Fitting a nanobody to a Fido domain

A surface that mixes acidic, basic and oily side chains poses a chemical problem: a binder must cover the oily parts without stripping water from charges it cannot pair. Such a site lies on the helices and loops of a Fido domain-containing protein from Methanothrix thermoacetophila.

Target sequence: MTRYKITAEMIIEIHDLLGPDLEIQGIRDKGTLDYLVERINKERDVFKRAAWALYLADQHPFWDGQKRTAFYLADMILRADGSTYMKSKIRSYRC

Starting nanobody: QVQLAETGGGLVQPGGARTLSCAASESDVKFEIMGWYRQAPGKPRELVAEILRKGSAIYGDSLKGRFTISRDNAANTVNLQMNNLAPEDTALYYCNARRFRRDGDDDYWGQGTQVTVSS

Predicted complex (target, then binder):
């Protein structure tokens, strides 16, 4: 069975859900975002897929909100494989 | 306090279709993510589908193409259309809703609705 694909549009939508709380909206570096999408989609190991998603926070594809976007994306990846990623891990990433 | 109420479960023949629906008790609470999970006996709970407030959807790997998720934000409901059902789809289906928060998200679960696919 093939795994579901992540798209840049999906990541942008997650980021947009943060919108009212962000000081600066929008994409800073679309090329970096597209690269991260490609890397996530080529990775078959779920934990490595989640690690690539978390790496988004360090790559700043957006002007603001990278950490929360990265964390929700990683959480969604882990939930898609099995729902073992707990709320306590989410709290370690909050600002 | 938010409560999630699932409906639409029951017995269905292989190849059949069924729509699950879930309504949140607080119509003025907005959820960033609503979705469906399922758990068959002896198996871990797995994602069926999630849908973001603006409509982007994510499906579990084994379910692509047979199931469709949708939501009505005004009614605070999420629906799951299931087509071409097979015995392996037999499970307790749980509604889930999440709100984003700075110190983590709020995560709400329904009690579940049973879908049983039998010949």
């Amino acid at each position: 069975m093939t795994r579901y694909k992540i798209t840049a549009e999906m990541i942008i939508e997650i980021h947009d859900l943060l919108g009212p709380d962000l000081e600066i909206q929008g994409i800073r570096d679309k090329g970096t975002l597209d690269y991260l999408v490609e890397r996530i989609n080529k990775e078959r190991d779920v934990f490595k897929r989640a690690a690539w998603a978390l790496y988004l926070a360090d790559q700043h594809p957006f002007w603001d909100g990278q950490k929360r976007t990265a964390f929700y994306l990683a959480d969604m990846i882990l939930r898609a494989d099995g729902s073992t990623y707990m709320k306590s891990k989410i709290r370690s990433y909050r600002c | 306090q938010v409560q999630l109420a699932e409906t639409g479960g029951g017995l269905v023949q292989p190849g059949g279709a069924r729509t699950l629906s879930c309504a949140a008790s607080e119509s003025d609470v907005k959820f960033e993510i609503m979705g469906w999970y399922r758990q068959a006996p002896g198996k871990p709970r797995e994602l069926v589908a999630e849908i973001l407030r603006k409509g982007s959807a994510i499906y579990g790997d084994s379910l692509k193409g047979r199931f469709t998720i949708s939501r009505d934000n005004a009614a605070n409901t999420v629906n799951l259309q299931m087509n071409n059902l097979a015995p392996e789809d037999t499970a307790l289906y749980y509604c889930n809703a999440r709100r984003f928060r700075r110190d983590g998200d709020d995560d709400y679960w329904g009690q579940g609705t049973q879908v049983t696919v039998s010949s």

Every structure and binding outcome here comes from computation, and nothing has been measured. Numbering runs sequentially along each chain, with no antibody scheme. Each trial edits the incumbent, the best design so far. Edited residues belong to the binder, and the partners they touch belong to the target.

Trial 1 makes S56N in CDR2, where the serine hydrogen-bonds to the target's Glu13, including through the backbone. The variant looks like a better predicted binder than the incumbent. Asn56 keeps a hydrogen bond to Glu13 and packs against Glu9 and Met10, while the binder's Glu50 gains a salt bridge to the target's Arg79. The longer amide probably covers more of the helix while still satisfying the acid. S56N is carried forward.

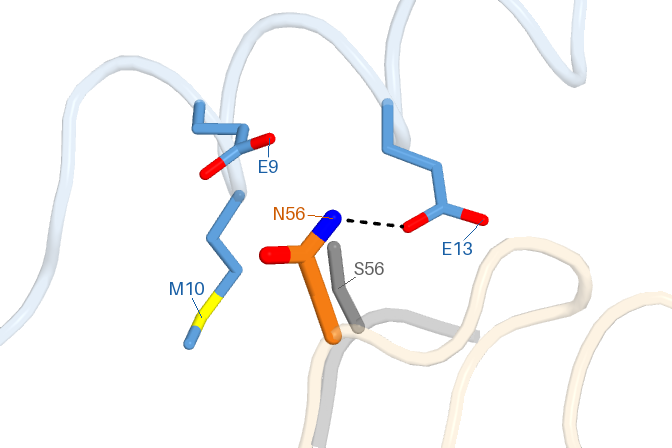
S56N beside target Glu9, Met10 and Glu13, with the old side chain gray, the new one orange and target residues blue. Here and below, any dashes link polar atoms that lie close in one sampled model; only those that persist from model to model count as bonds in the text.

Trial 2 combines E50D in CDR2 with F100Y, R102H and D103I in CDR3. Glu50 touches Met76 and pairs with Arg79, Phe100 lies against Leu17, Leu18 and Tyr72, Arg102 pairs with Asp21, and Asp103 grazes Arg94. This binder is predicted to engage the target less tightly than the incumbent. Asp50 and His102 have no lasting partners, Tyr100 leaves the leucines and hydrogen-bonds to Asp75, and Ile103 remains peripheral. Lost charge pairing and oily contact could both contribute.

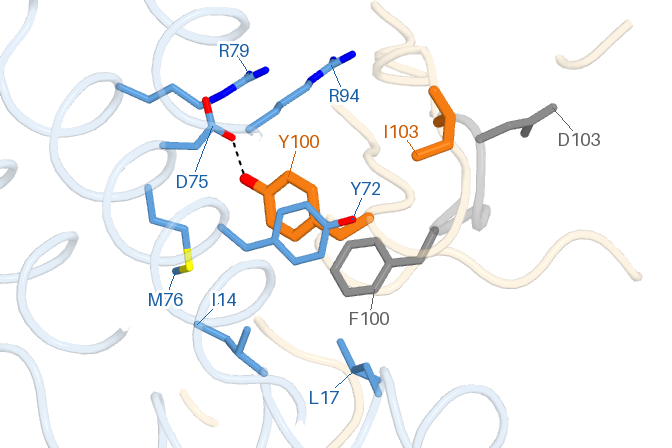
F100Y and D103I near target Leu17, Tyr72, Asp75 and Arg94.

Trial 3 makes K54A in CDR2. The lysine forms a salt bridge with Asp16, and meets Glu13 through packing and a backbone hydrogen bond. The variant is computed to be neither stronger nor weaker than the incumbent, which stays. Ala54 keeps the Glu13 contacts but loses the bridge, suggesting that this charge pair adds little.

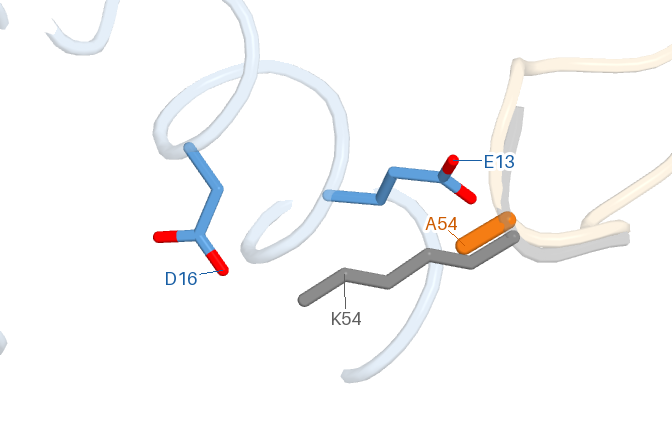
K54A with target Glu13 and Asp16.

Trial 4 makes D107F in CDR3, replacing an aspartate paired with Lys87. With this edit, the binder is expected to grip the target better. Phe107 only brushes Arg94, though the binder's Arg98 gains packing against the target's Tyr72. These contacts do not readily explain the gain. D107F joins the incumbent.

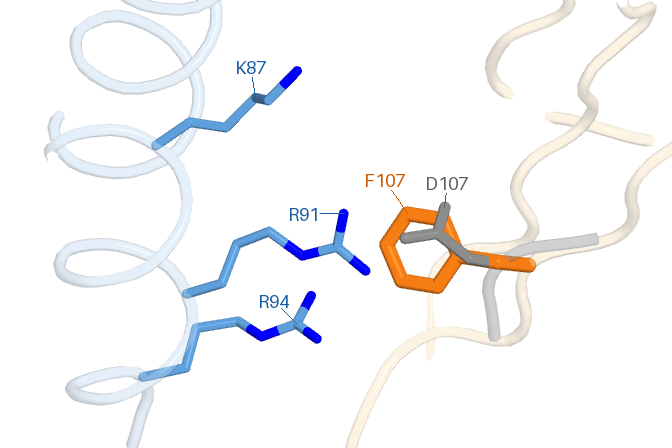
D107F with target Lys87, Arg91 and Arg94.

Trial 5 makes R98F in CDR3. The arginine rests on Tyr72 and pairs with Asp75, close to the like-charged Arg79. The modeled complex suggests that the edit greatly loosens binding. No reliable pose emerges, so the cause is uncertain, but a rigid, uncharged ring may fit poorly among these polar neighbors.

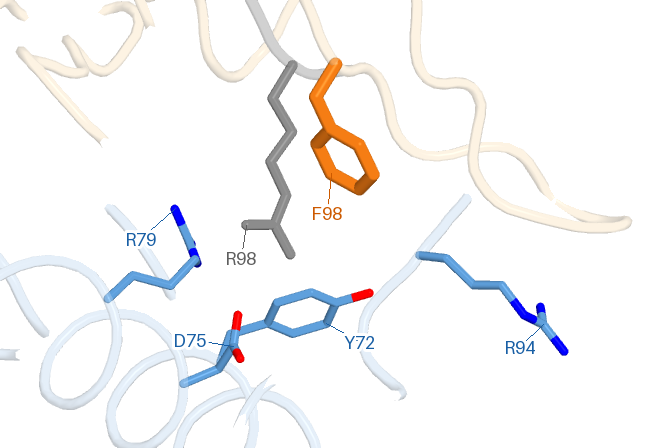
R98F with target Tyr72, Asp75, Arg79 and Arg94.

Trial 6 combines R98K, R101S and R102K in CDR3. Arg98 has the contacts just described, Arg101 skims Arg68, and Arg102 packs against Asp21 and hydrogen-bonds to its backbone. The variant looks like a better binder in the prediction. Lys98 gives up the Asp75 bridge but packs on and hydrogen-bonds to Tyr72, Ser101 grazes Pro20, and Lys102 stays against Asp21. A slimmer cation may suit position 98, although no edit can be credited alone. All three are kept.

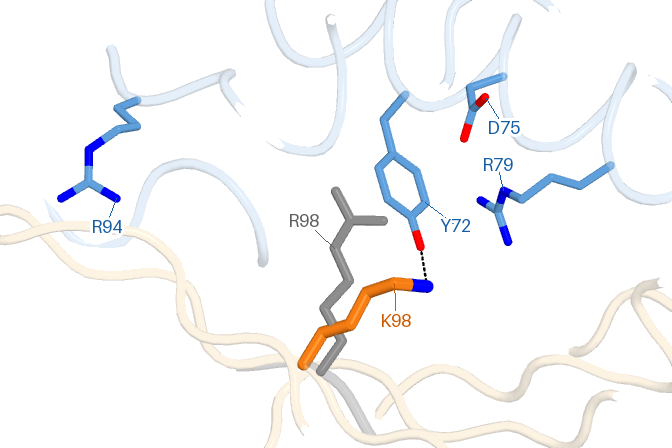
R98K with target Tyr72, Asp75, Arg79 and Arg94.

Trial 7 brings together I33M in CDR1, I58M in CDR2 and K102L. Ile33 touches Tyr72, Ile58 nestles against Tyr4, Met76 and Ala80, and Lys102 meets Asp21. This binder is modeled as engaging the target less tightly than the incumbent. Met58 additionally reaches Ile6 and Ile77, but Met33 hardly touches Tyr72, Leu102 leaves Asp21, and the binder's Glu50 loses its hydrogen bond to the target's Tyr72. Wider packing in one place apparently fails to offset losses elsewhere.

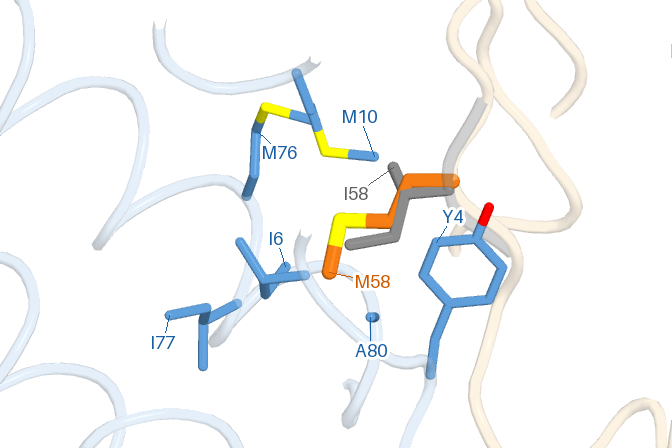
I58M among target Tyr4, Ile6, Met10, Met76, Ile77 and Ala80.

Trial 8 makes A57S in CDR2, where the alanine has a backbone hydrogen bond to Tyr4. The predicted binding is neither stronger nor weaker, and the incumbent stays. Ser57 loses that bond and just brushes Met10, so the bond seems dispensable.

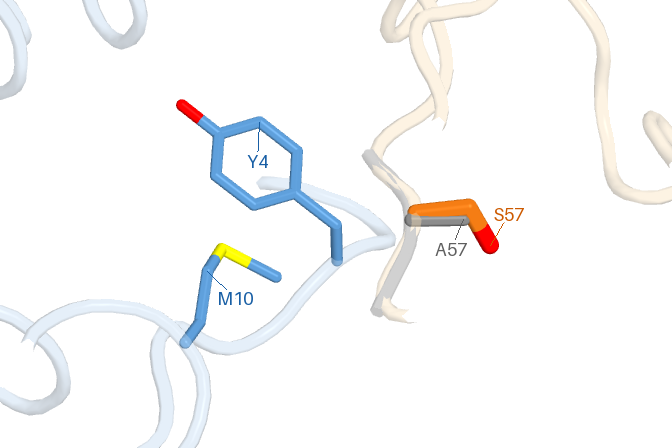
A57S with target Tyr4 and Met10.

Trial 9 combines E50F and L52Y in CDR2 with G104S and F107V in CDR3. Glu50 bonds to Tyr72 and Arg79, Leu52 lies on Glu13 and Leu17, Gly104 grazes Arg94, and Phe107 now packs against Arg91. With these edits, the binder is predicted to grip far worse. The model finds no dependable pose. Two new rings may crowd the helices, and Phe50 cannot pair with Arg79, but neither explanation is isolated.

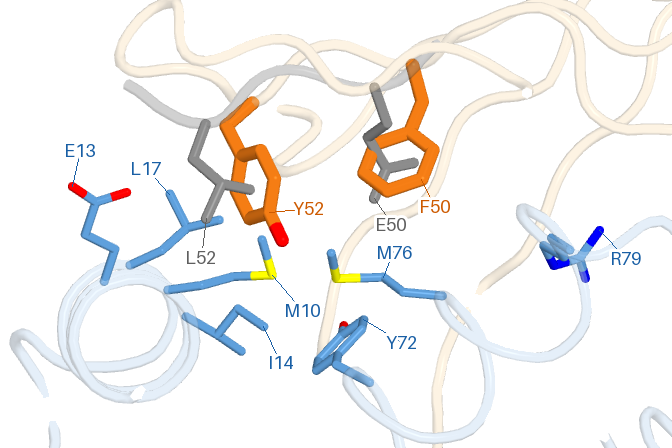
L52Y and E50F near target Glu13, Leu17, Tyr72 and Arg79.

Trial 10 makes E50I, I58N and G104F. These replace the glutamate bonded to Tyr72 and Arg79, the isoleucine against Tyr4, Met76 and Ala80, and the glycine near Arg94. Modeling suggests a severe loosening of binding, and the binder cannot be placed with confidence. A plausible reason is reversed chemistry, with an oily group offered to an arginine and a polar amide to an oily patch.

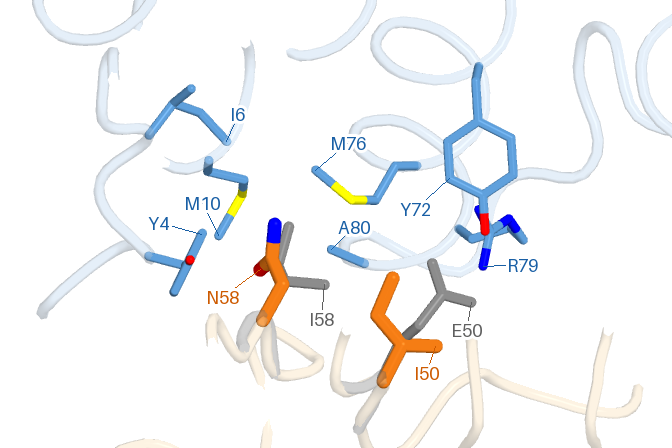
I58N and E50I laid onto the earlier design's pose, near target Tyr4, Tyr72, Met76, Arg79 and Ala80.

Trial 11 makes D105N in CDR3, where the aspartate only lightly touches Tyr93 and Arg94. The variant looks like a far worse predicted binder. Asn105 has no persistent contact. Because the two side chains are similar in size, the charge probably matters, though such faint contacts hardly explain so large an effect.

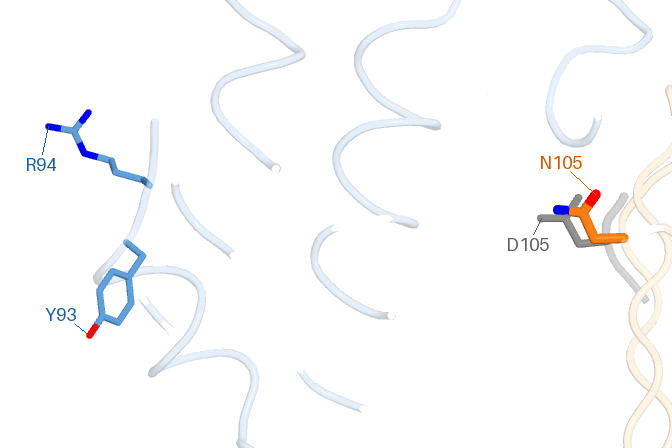
D105N with target Tyr93 and Arg94.

Trial 12 combines R53K, K54R and A57S in CDR2 with G104S. Arg53 and Lys54 make backbone hydrogen bonds to Glu13, and Arg53 also touches Leu17. Ala57 bonds to Tyr4, and Gly104 skims Arg94. This binder is computed to engage the target more tightly than the incumbent. The Glu13 bonds persist, Arg54 pairs with Asp16, and both serines make only glancing contact. The binder's Asp105 gains a hydrogen bond to the target's Ser92, while its Lys98 loses the one to Tyr72. A57S alone was neutral and Ala54 managed without the Asp16 bridge, so better seating of CDR3 is one possible cause. All four edits are carried forward.

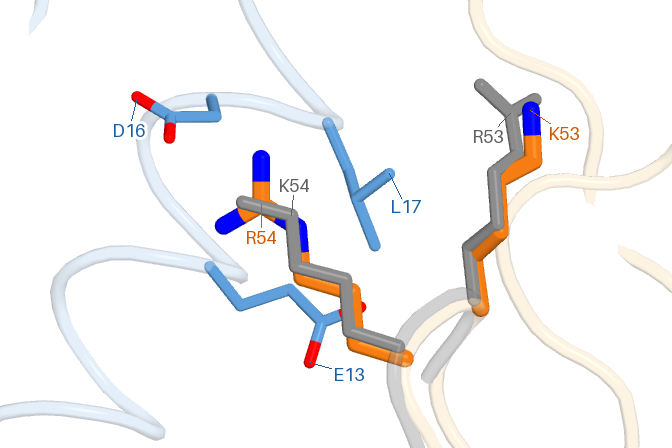
K54R and R53K with target Glu13, Asp16 and Leu17.

Trial 13 makes D105E. The aspartate now hydrogen-bonds to Ser92 and the backbone of Tyr93, and forms a salt bridge with Arg94. The variant is predicted to be the weaker binder. Glu105 holds none of these contacts, and the binder's Phe100, Lys102 and Phe107 also lose contacts with that target loop. Together with D105N, this suggests that the position needs both negative charge and a short reach.

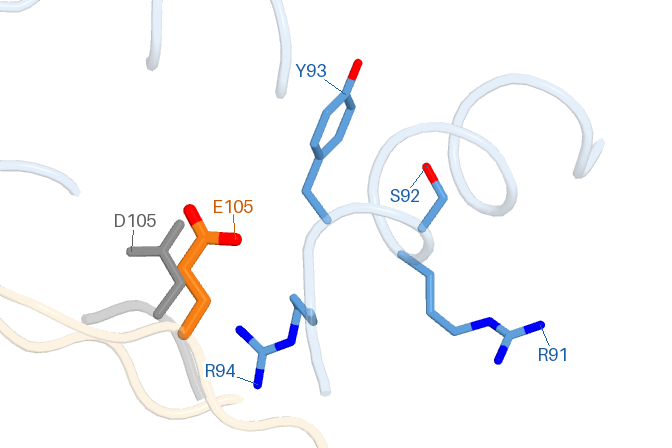
D105E with target Arg91, Ser92, Tyr93 and Arg94.

Trial 14 makes K102R. The lysine lies against Asp21 and has a backbone hydrogen bond to Arg94. With this edit, the expected grip is about the same, and the incumbent stays. Arg102 keeps both contacts and adds a salt bridge to Asp21. The cost of pulling water from the charges may cancel the benefit.

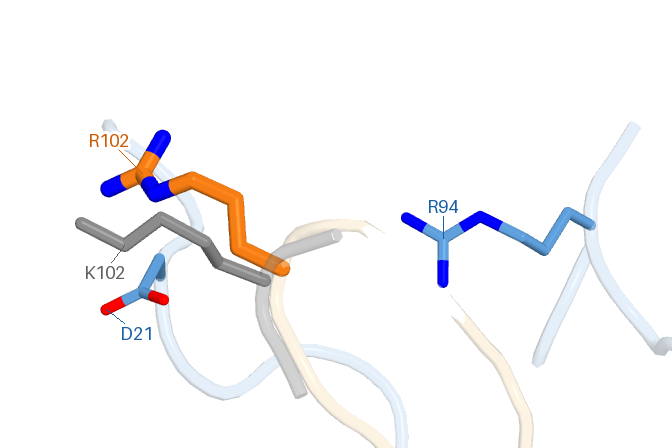
K102R with target Asp21 and Arg94.

Trial 15 joins I33V and I58V to K102R. Ile33 touches Tyr72, Ile58 touches Tyr4, Met76 and Ala80, and Lys102 meets Asp21 and Arg94. The modeled complex suggests essentially unchanged binding, so the edits are not kept. Val33 makes only light contact, Val58 retains Tyr4 and Met76, and Arg102 keeps the lysine's partners. Smaller branched, oily side chains seem adequate at 33 and 58.

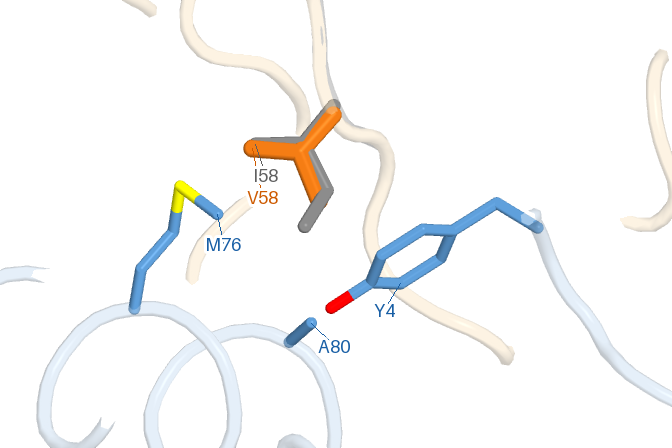
I58V with target Tyr4, Met76 and Ala80.

Trial 16 combines I33T, Y59E, K98G and S104D. Ile33 and Lys98 both rest on Tyr72, Tyr59 in CDR2 brushes Tyr4 and Ala80, and Ser104 grazes Arg94. The variant looks like a worse binder in the model. Thr33 bonds to Lys87 and Asp104 pairs with Lys89, while Glu59 stays marginal and Gly98 has no lasting contact. The new polar links may not repay the lost packing on Tyr72 and the loss of the bond from binder Asp105 to target Ser92.

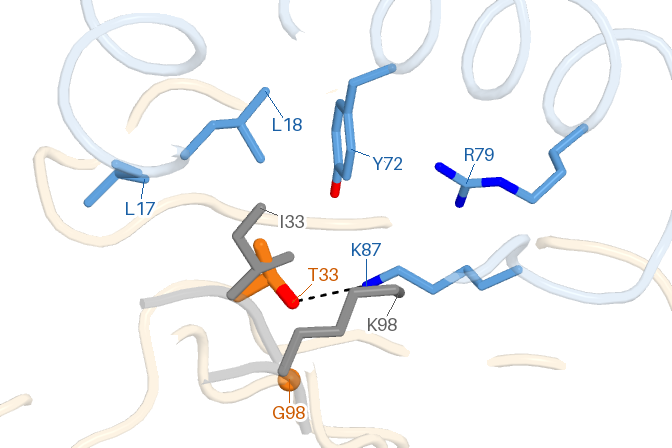
I33T and K98G near target Leu17, Tyr72, Arg79 and Lys87.

Trial 17 makes E50P, K53Y, K98R and S101T. Glu50 bonds to Tyr72 and Arg79, Lys53 meets Glu13 and Leu17, Lys98 packs against Tyr72, and Ser101 has a backbone hydrogen bond to Arg94. This binder is predicted to engage the target much less tightly. The pose shifts, with Pro50 touching Met76, Tyr53 keeping the old partners, Arg98 pairing with Asp75 and Thr101 bonding to Arg68. Since earlier incumbents tolerated Arg98, proline is a likelier suspect, as it removes the acid and constrains the backbone.

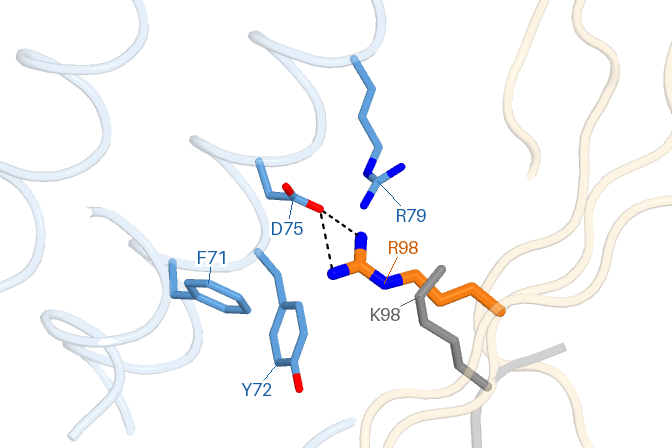
K98R with target Phe71, Tyr72, Asp75 and Arg79.

Trial 18 combines E50Y, I58R, Y59I and S104D. Glu50 holds Tyr72 and Arg79, Ile58 covers Tyr4, Met76 and Ala80, and Tyr59 and Ser104 are peripheral. The variant is computed to be by far the weaker binder. It adopts a different pose, in which Tyr50 and Arg58 both bond to Asp16, while Ile59 and Asp104 find no steady partner. The original site probably suits neither a charge at 58 nor the loss of one at 50.

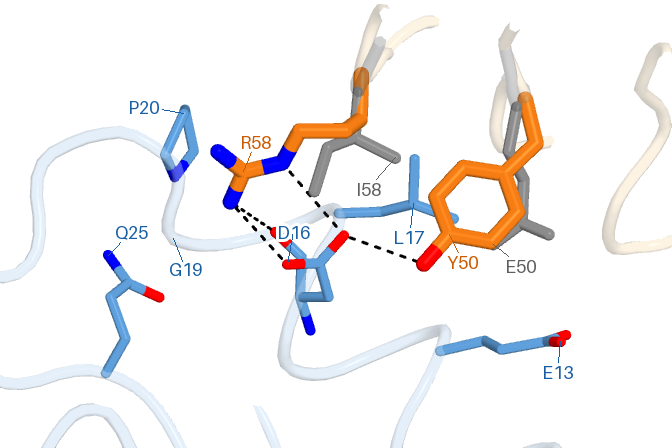
I58R and E50Y near target Glu13, Asp16 and Leu17, with the old binder laid onto the new pose.

Trial 19 makes N56Y, K102R and F107E. Asn56 touches Met10 and bonds to Glu13, Lys102 meets Asp21 and Arg94, and Phe107 lies along Arg91, Ser92 and Tyr93. With these edits, the predicted grip is far worse. Tyr56 packs against Glu9 and Glu13 without the hydrogen bond, Arg102 keeps only Asp21, and Glu107 barely reaches Lys87. The binder's Asp105 also loses its hydrogen bonds to the target loop. K102R alone was neutral, so suspicion falls on the other two edits.

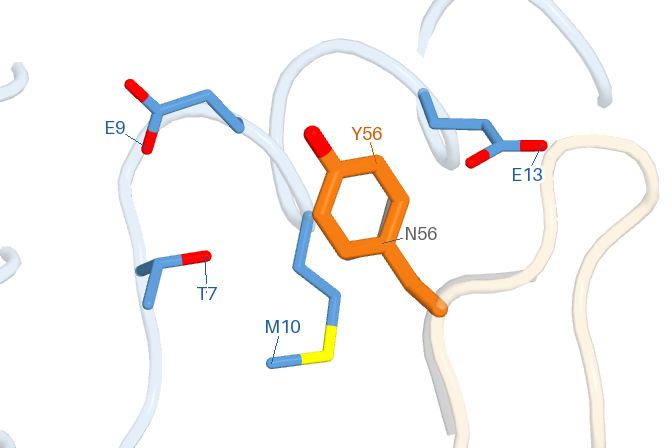
N56Y with target Thr7, Glu9, Met10 and Glu13.

The best design overall comes from trial 12 and carries R53K, K54R, S56N, A57S, R98K, R101S, R102K, G104S and D107F. It is predicted to bind far better than the starting nanobody, with a confidently modeled interface.

Final nanobody: QVQLAETGGGLVQPGGARTLSCAASESDVKFEIMGWYRQAPGKPRELVAEILKRGNSIYGDSLKGRFTISRDNAANTVNLQMNNLAPEDTALYYCNAKRFSKDSDDFYWGQGTQVTVSS

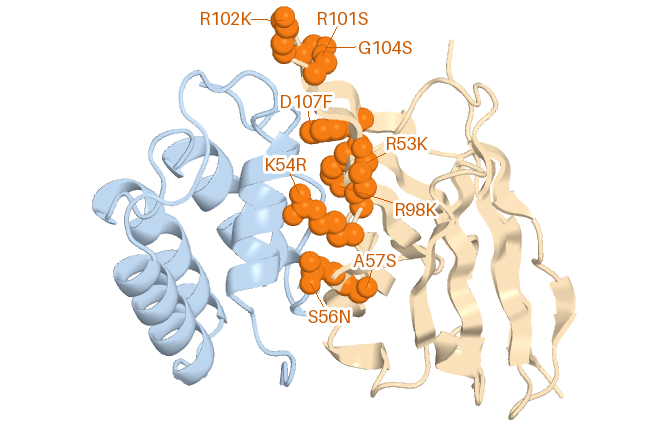
The whole final complex, with the target pale blue, the binder pale orange and side chains that differ from the start as orange spheres.

Against the target's helices, the predictions favor a binder whose CDR2 meets Glu13 with backbone hydrogen bonds from positions 53 and 54 and an asparagine at 56. They favor a branched, oily side chain at 58 for the target's Tyr4 and Met76, and glutamate at 50 for its Tyr72 and Arg79. Every variant replacing that glutamate fares worse, though always alongside other edits. Binder position 98 appears to suit a flexible cation against the target's Tyr72.

Along the target's loop from Arg91 to Arg94, the predictions favor aspartate at binder position 105 and phenylalanine at 107, with the binder's Phe100 touching the target's Leu18 and Tyr93. They argue against neutralizing or lengthening Asp105, putting phenylalanine at 98, or making 58 polar. Salt bridges to the target's Asp16 and Asp21 appear optional, so the modeled advantage lies in matching the reach and chemistry of side chains at the positions that carry the interface.